Researcher: The target is the H/ACA RNA-protein complex protein Gar1 from Stygiolobus.

Target sequence: MTKIRLLETGNFYKISLGNKWLLEGKREIDYSKYNYIGKIIVTESGKRIAKVLDIIGNVNRPFILAEPLTNEKPTGKLFIEIVERKKGGRRK

Starting minibinder: SVEEILEEVRRGPGNPLSLNDLRILRQLAKYAKENPEIKEIAEKYLREYRRGLEKISPESADVYGIKPEELEEIKKDNLKEVEKIAEVLNQ

Structure prediction before any mutation:
């Protein structure tokens, strides 16, 4: 059964060169433990607004680099959408 | 799993500031202790990641939208992590 979990990010930080978004990561999260590349970033209402390109930085100052899917800067809380699949590990 | 990590390795290191590439390196180092083929893969990946990290210039900060001093802190910290992984591989 597919299960969706929302992992809250930190605040929108800056627009980087090449019109990518940089979001602050949460310091409580060790982003080096999972592969977040390709995950979708959603708003509280579930609107898909960006795609994770990488997590950069270090353990004390993580940043989420994302490609925007919209022209509008986000307001409010943002979340990485994590889709959990059945045992069997079928995704890449 | 080893198979998933090896699949990720085939694309090579990307962004030298990447925490995901450090995750890959740590996993490779874990499996390298018992598998010489994985050790060679880990050493190549580590060399490429280190090379990218060492080539970062202050102008790269503008690409990511971070301050140059933040970039230098990240570079220094991630080079330390690289050296820890290198020690594990060379045991």
């Amino acid at each position: 059964m597919t299960k969706i979990r929302l992992l809250e990010t930190g605040n929108f930080y800056k627009i980087s060169l090449g019109n990518k978004w940089l979001l602050e990561g949460k310091r409580e999260i060790d982003y080096s433990k999972y592969n977040y590349i390709g995950k979708i970033i959603v708003t509280e209402s579930g609107k898909r607004i960006a795609k994770v390109l990488d997590i950069i930085g270090n353990v004390n100052r993580p940043f989420i680099l994302a490609e925007p899917l919209t022209n509008e800067k986000p307001t409010g809380k943002l979340f990485i959408e994590i889709v959990e699949r059945k045992k069997g590990g079928r995704r890449k | 799993s080893v198979e998933e990590i090896l699949e990720e390795v085939r694309r090579g290191p990307g962004n030298p500031l990447s925490l995901n590439d450090l995750r890959i390196l740590r996993q490779l180092a874990k499996y390298a202790k018992e598998n010489p083929e994985i050790k060679e893969i880990a050493e190549k990946y580590l060399r490429e990641y280190r090379r990218g990290l060492e080539k970062i210039s202050p102008e790269s900060a503008d690409v990511y939208g971070i301050k140059p001093e933040e970039l230098e802190e990240i570079k220094k910290d991630n080079l330390k992590e690289v050296e820890k992984i290198a020690e594990v591989l060379n045991q």

Modeller: Every structure and every effect on binding here is computed, not measured.

Researcher: In the first round, is the binder edit L19H a predicted upgrade or downgrade?

Modeller: A large downgrade, with no reliable bound structure. The binder's L19, in helix 2, lies against target S32 and I55 through N58, with a backbone hydrogen bond to I55. A more polar ring may not settle there in this version of the binder.

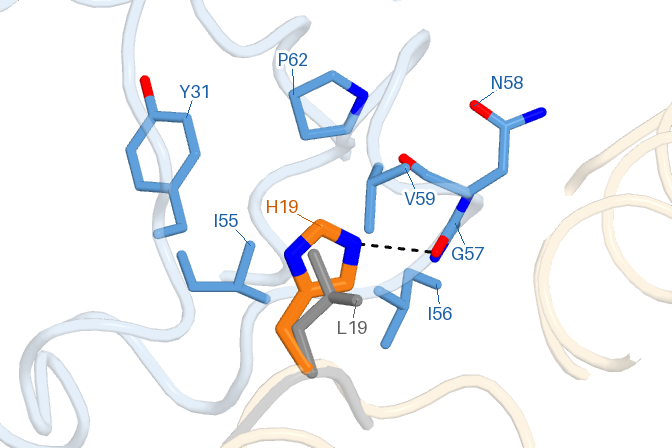
Binder edit L19H near target Y31, I55 and G57, with the old side chain gray, the new one orange and target residues blue. These views use one predicted model apiece and draw its polar contacts as dashes; the text counts only contacts that most of the models share.

Researcher: Do Q27A and I74K together leave predicted binding unchanged?

Modeller: No, it goes up, and this becomes the working design. Binder position 27 makes no lasting target contact either way. In helix 5, I74 rests on target G57, while K74 rests on N58, near the like-charged R61. Some contacts elsewhere vanish, including those of binder L17 and L19 with target I56, so the gain has no clear explanation.

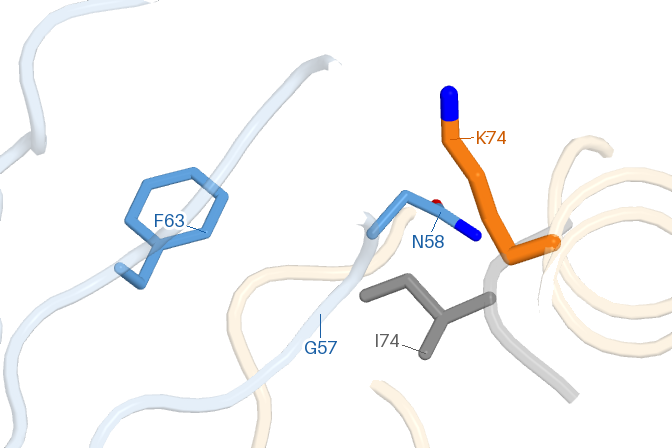
I74K beside target G57, N58 and F63.

Researcher: Would N15Y with R23A be a gain or a loss?

Modeller: A large predicted loss, with no dependable pose. The binder's loop residue N15 hydrogen-bonds to target D54, and R23 in helix 2 lies along target S32, Y34 and N35. Tyrosine may crowd the first site, and alanine is too short to cover the second. Either could be responsible.

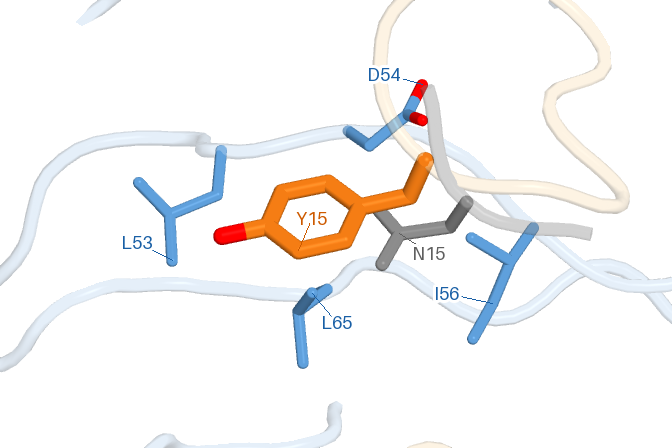
N15Y beside target L53, D54 and I56.

Researcher: Is binding enhanced by S18H with R23E?

Modeller: No, it is predicted to be greatly diminished, and the complex is uncertain. The binder's small loop residue S18, which hydrogen-bonds to target D54, becomes a bulky ring. Meanwhile the charge facing target S32, Y34 and N35 reverses. The two effects can't be separated.

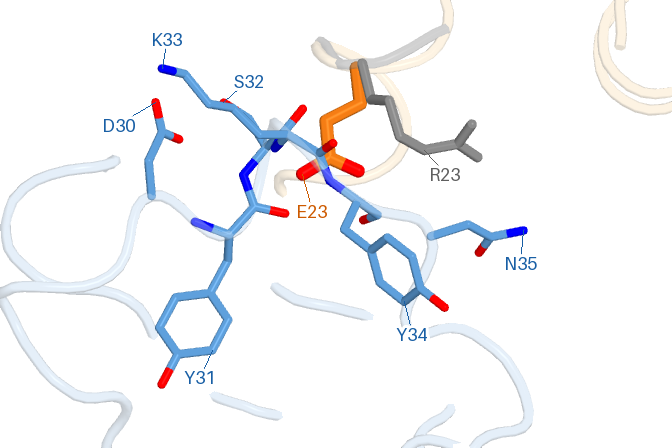
R23E laid onto the earlier pose, near target S32, Y34 and N35.

Researcher: If R23I were made alone, would binding suffer?

Modeller: Yes, badly in the prediction, which finds no convincing placement. This isolates binder position 23. Alanine, glutamate and isoleucine all lack arginine's reach and positive tip, which probably suit the largely polar target patch of S32, Y34 and N35.

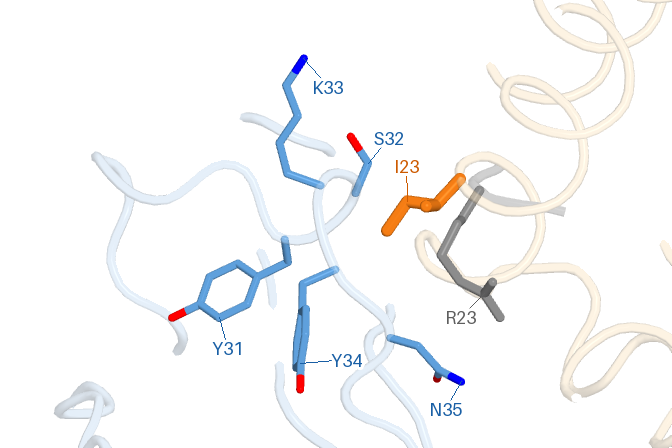
R23I facing target S32, Y34 and N35.

Researcher: Would ordering L17K with R26F give me a better binder?

Modeller: No, a much worse one is predicted, without a settled pose. The binder's loop residue L17 makes a backbone hydrogen bond with target G57, and R26 in helix 2 hydrogen-bonds to target S32. Lysine could keep the backbone bond but adds a charge, while phenylalanine's ring cannot replace arginine's bond.

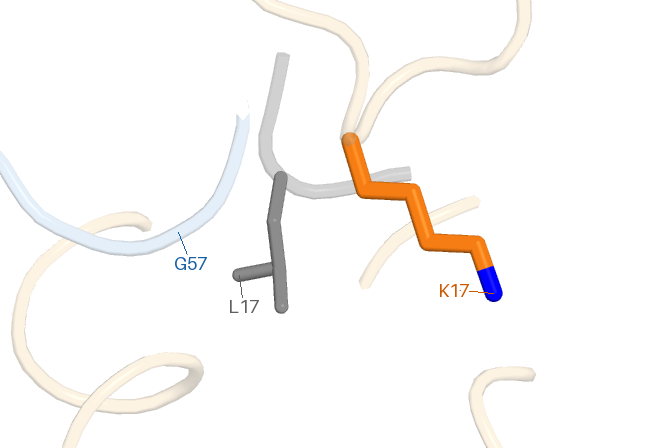
L17K laid onto the earlier pose, beside target G57.

Researcher: Is D62S with E70Q an upgrade or a downgrade?

Modeller: A steep predicted downgrade, leaving the docking uncertain. Binder D62 in helix 4 forms a salt bridge with target K14, and binder E70 in helix 5 forms another with target R61. Neutralizing both plausibly costs attraction to this basic surface, though neither is tested alone.

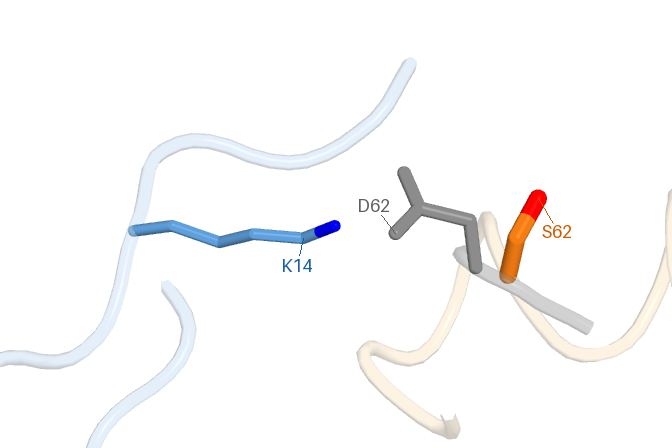
D62S beside target K14.

Researcher: Do N15S and L19H together leave binding unchanged?

Modeller: No, predicted binding rises sharply, and both enter the working design. Binder S15 gives up the hydrogen bond to target D54 and only grazes it. H19 keeps leucine's backbone bond to target I55 and its contact with Y31, adds contacts with I56, V59 and P62, and hydrogen-bonds to the G57 backbone. Binder N78 gains contacts with target N58 and V59, while the E70 salt bridge disappears.

L19H fares badly in the first round, so its value seems to depend on context. The variant here also carries N15S, Q27A and I74K, and which of them matters is unresolved.

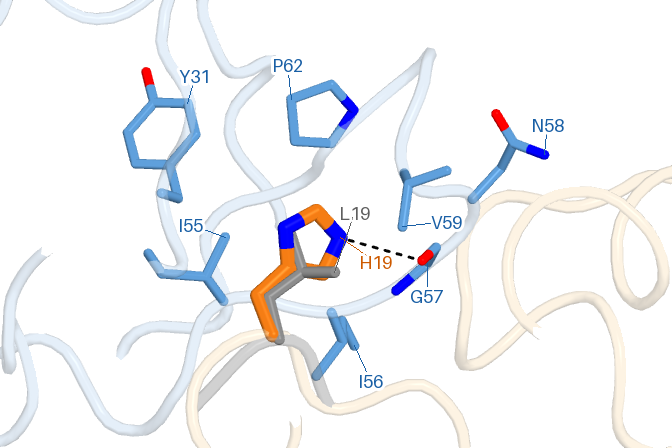
L19H among target Y31, I55, G57, V59 and P62.

Researcher: Would D77Y be a gain or a loss?

Modeller: A large predicted loss. Binder D77 in helix 5 hydrogen-bonds to target N58. Tyrosine instead lies across N58, V59 and N60, while binder K74 loses its backbone bond to N58 and binder N78 loses its packing against V59. This loop apparently prefers a compact polar partner to broader coverage.

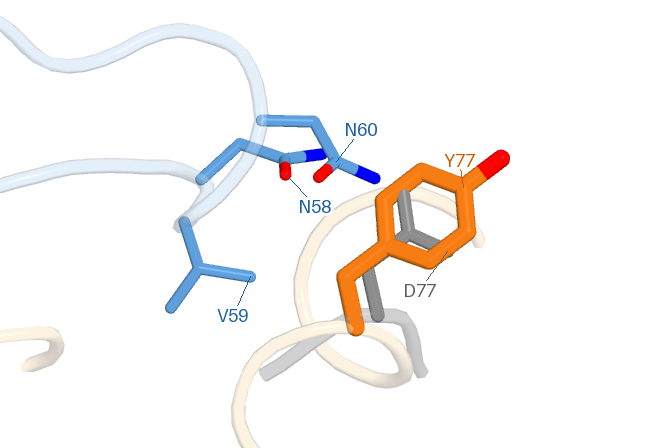
D77Y against target N58, V59 and N60.

Researcher: Is binding enhanced by S18R with H19F?

Modeller: No, the prediction has it severely diminished, with no trustworthy complex. Phenylalanine keeps a ring at binder position 19 but cannot make histidine's side-chain bond to target G57. Arginine could in principle pair with target D54, but may be too long for serine's place.

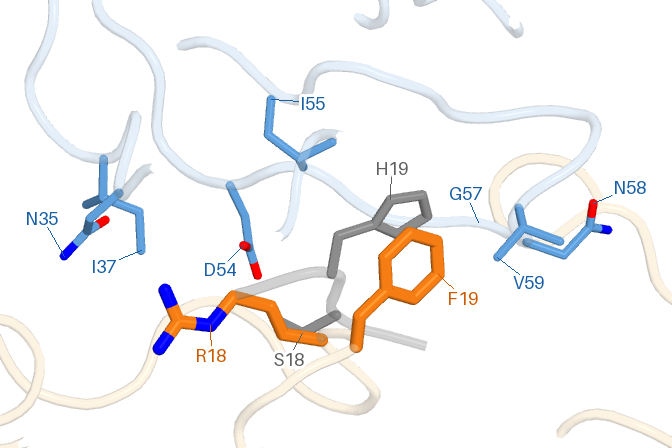
H19F and S18R near target D54, I55 and G57.

Researcher: If E8L were made, would binding suffer?

Modeller: Yes, it is expected to suffer greatly, and the pose becomes unreliable. Binder E8, in helix 1, only brushes target N35 in the working design, so the contacts don't explain this.

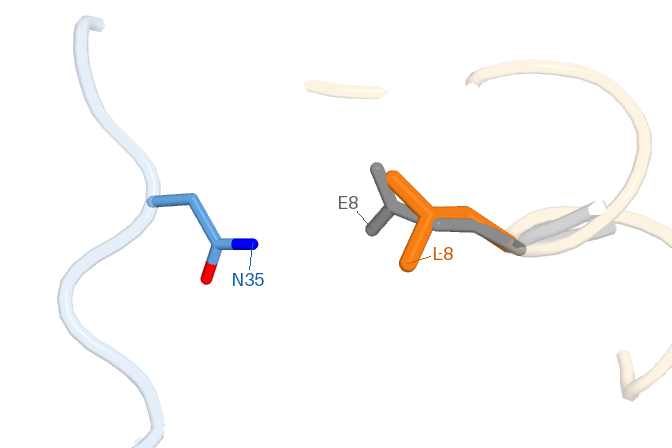
E8L laid onto the earlier pose, near target N35.

Researcher: Would ordering H19L with K74I give me a better binder?

Modeller: No, a far worse one by prediction. Both positions return to their starting residues. Binder L19 keeps the backbone bond to target I55 but loses Y31, V59, P62 and the bond to G57. Binder I74 rests on G57, giving up K74's contacts with N58. The E70 salt bridge returns as the D62 one goes. The weaker hold on the target loop from G57 to P62 may explain the drop.

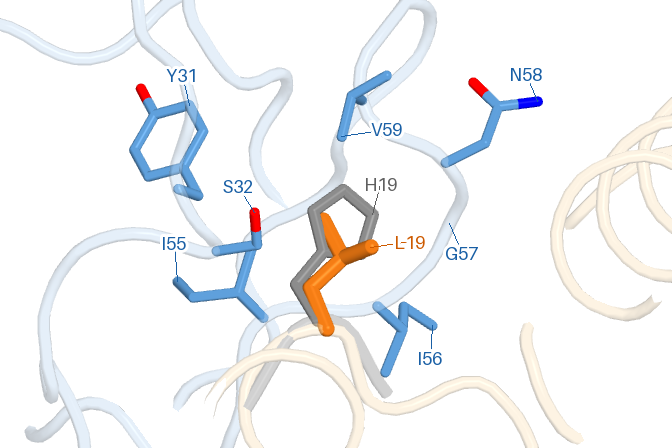
H19L among target Y31, I55, G57 and V59.

Researcher: Is L17M with S18Q an upgrade or a downgrade?

Modeller: A major predicted downgrade, with no credible pose. Binder L17 touches target G57 and bonds to its backbone, while S18 bonds to target D54. Both replacements are longer and more flexible, which may unsettle this closely fitted binder loop.

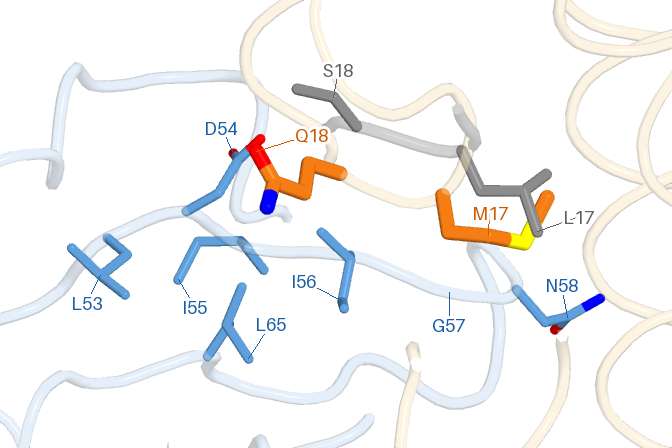
S18Q and L17M laid onto the earlier pose, near target D54, I56 and G57.

Researcher: Do G65V and N78Y leave binding unchanged?

Modeller: No, predicted binding falls steeply and the placement is unclear. Binder N78 in helix 5 hydrogen-bonds to the backbone of target G57 and V59, which tyrosine is poorly shaped to reproduce. Binder G65 only skims target L22, R61 and F63, but valine could strain its loop.

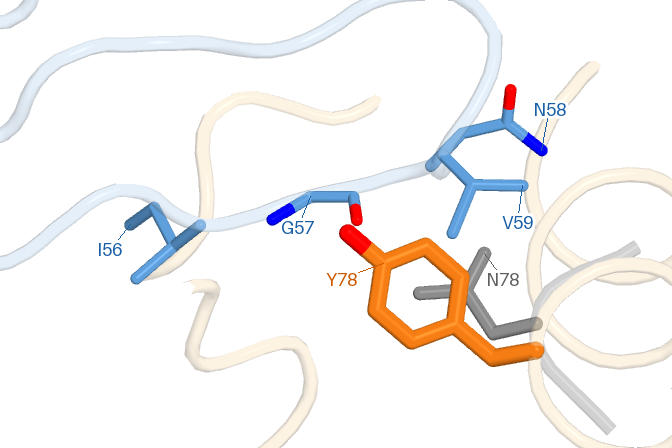
N78Y laid onto the earlier pose, near target G57, N58 and V59.

Researcher: Would S18N be a gain or a loss?

Modeller: A heavy predicted loss, with no well-defined complex. Asparagine can donate hydrogen bonds, yet doesn't substitute for the binder's serine at target D54. Histidine, arginine and glutamine are also larger, suggesting that this site needs a small hydroxyl side chain.

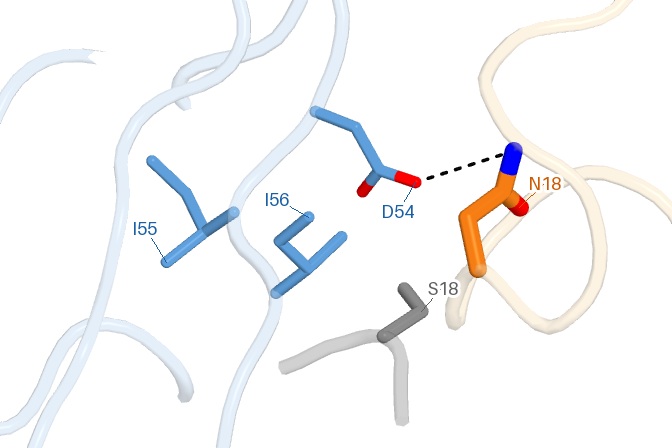
S18N beside target D54, I55 and I56.

Researcher: Is binding enhanced by E8T with L17I?

Modeller: No, it is computed to be much diminished, without a firm pose. Isoleucine branches close to the backbone and might disturb binder L17's bond to target G57. But E8L alone is already harmful, so losing the glutamate near target N35 could suffice.

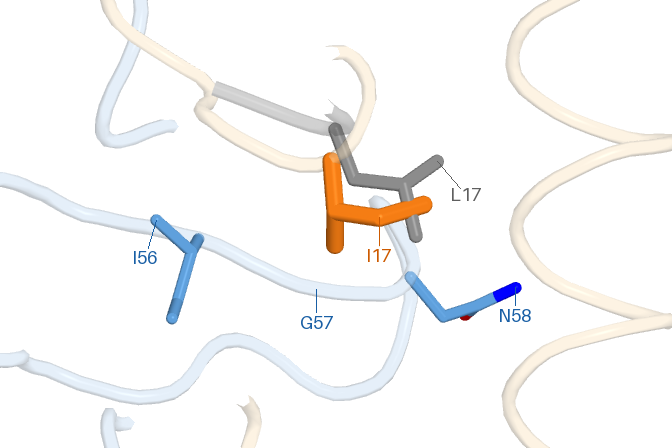
L17I laid onto the earlier pose, beside target I56, G57 and N58.

Researcher: If R26K were made, would binding suffer?

Modeller: No, it is predicted to improve, and K26 joins the working design. Lysine keeps the positive charge and the hydrogen bond to target S32. Binder D62 gains a backbone bond to target K14, while binder H19 loses contact with S32. These small shifts don't clearly account for the gain.

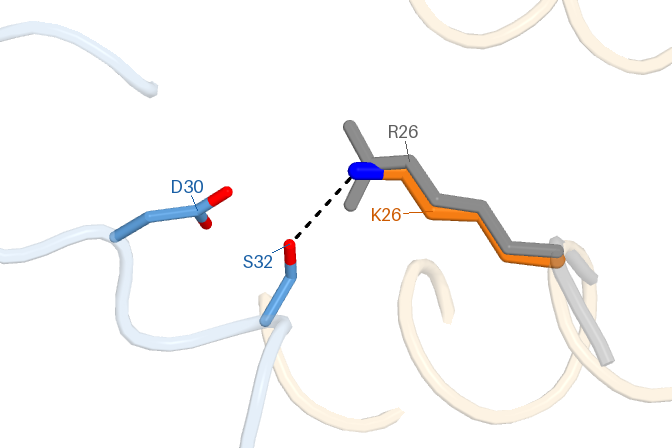
R26K beside target D30 and S32.

Researcher: Would ordering H19L with G65E give me a better binder?

Modeller: No, a much worse one is expected, with no reliable docking. Leucine cannot make binder H19's side-chain bonds to the backbone of target G57 and N58. Glutamate adds bulk and charge where binder G65 lightly touches target Y13, L22, R61 and F63. Either edit may contribute.

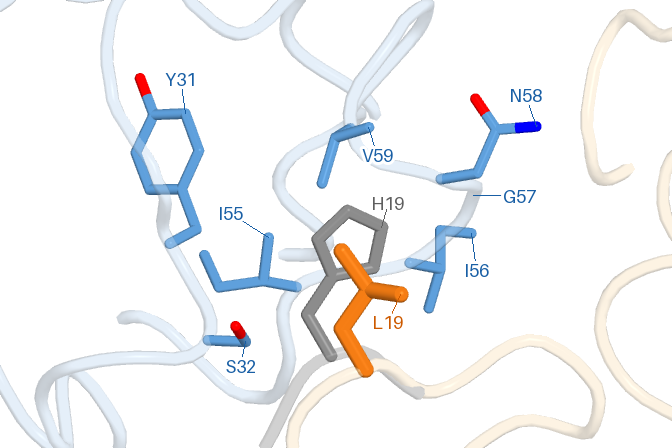
H19L near target Y31, I55, G57 and N58.

Researcher: Which design is best overall?

Modeller: The one carrying N15S, L19H, R26K, Q27A and I74K. It is predicted to bind far better than the start, with a confidently modelled interface.

Final sequence: SVEEILEEVRRGPGSPLSHNDLRILKALAKYAKENPEIKEIAEKYLREYRRGLEKISPESADVYGIKPEELEEKKKDNLKEVEKIAEVLNQ

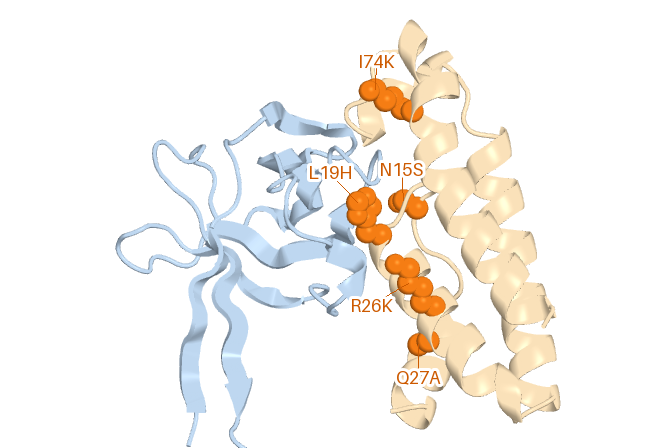
The final complex, with the target pale blue, the binder pale orange and side chains that differ from the start as orange spheres.

Researcher: What does this target want from a binder?

Modeller: The predictions favor a close hold on target D54 through P62, much of it through the target's backbone. On the binder, that means leucine at 17 against G57, a small serine at 18 for D54, and histidine at 19 to combine packing with hydrogen bonding, though only in the company of the other retained edits. K74, D77 and N78 provide polar partners for the target loop around N58.

To either side, they favor a long, positive arginine at binder position 23 along target S32, Y34 and N35, lysine at 26 for S32, and an acid at 62 for K14. They argue against enlarging binder S18, shortening R23, putting tyrosine at 77 or replacing E8, despite its faint contact. Keeping G65 and N78 also looks prudent, but the evidence for them, as for L17 and D62, comes only from paired edits.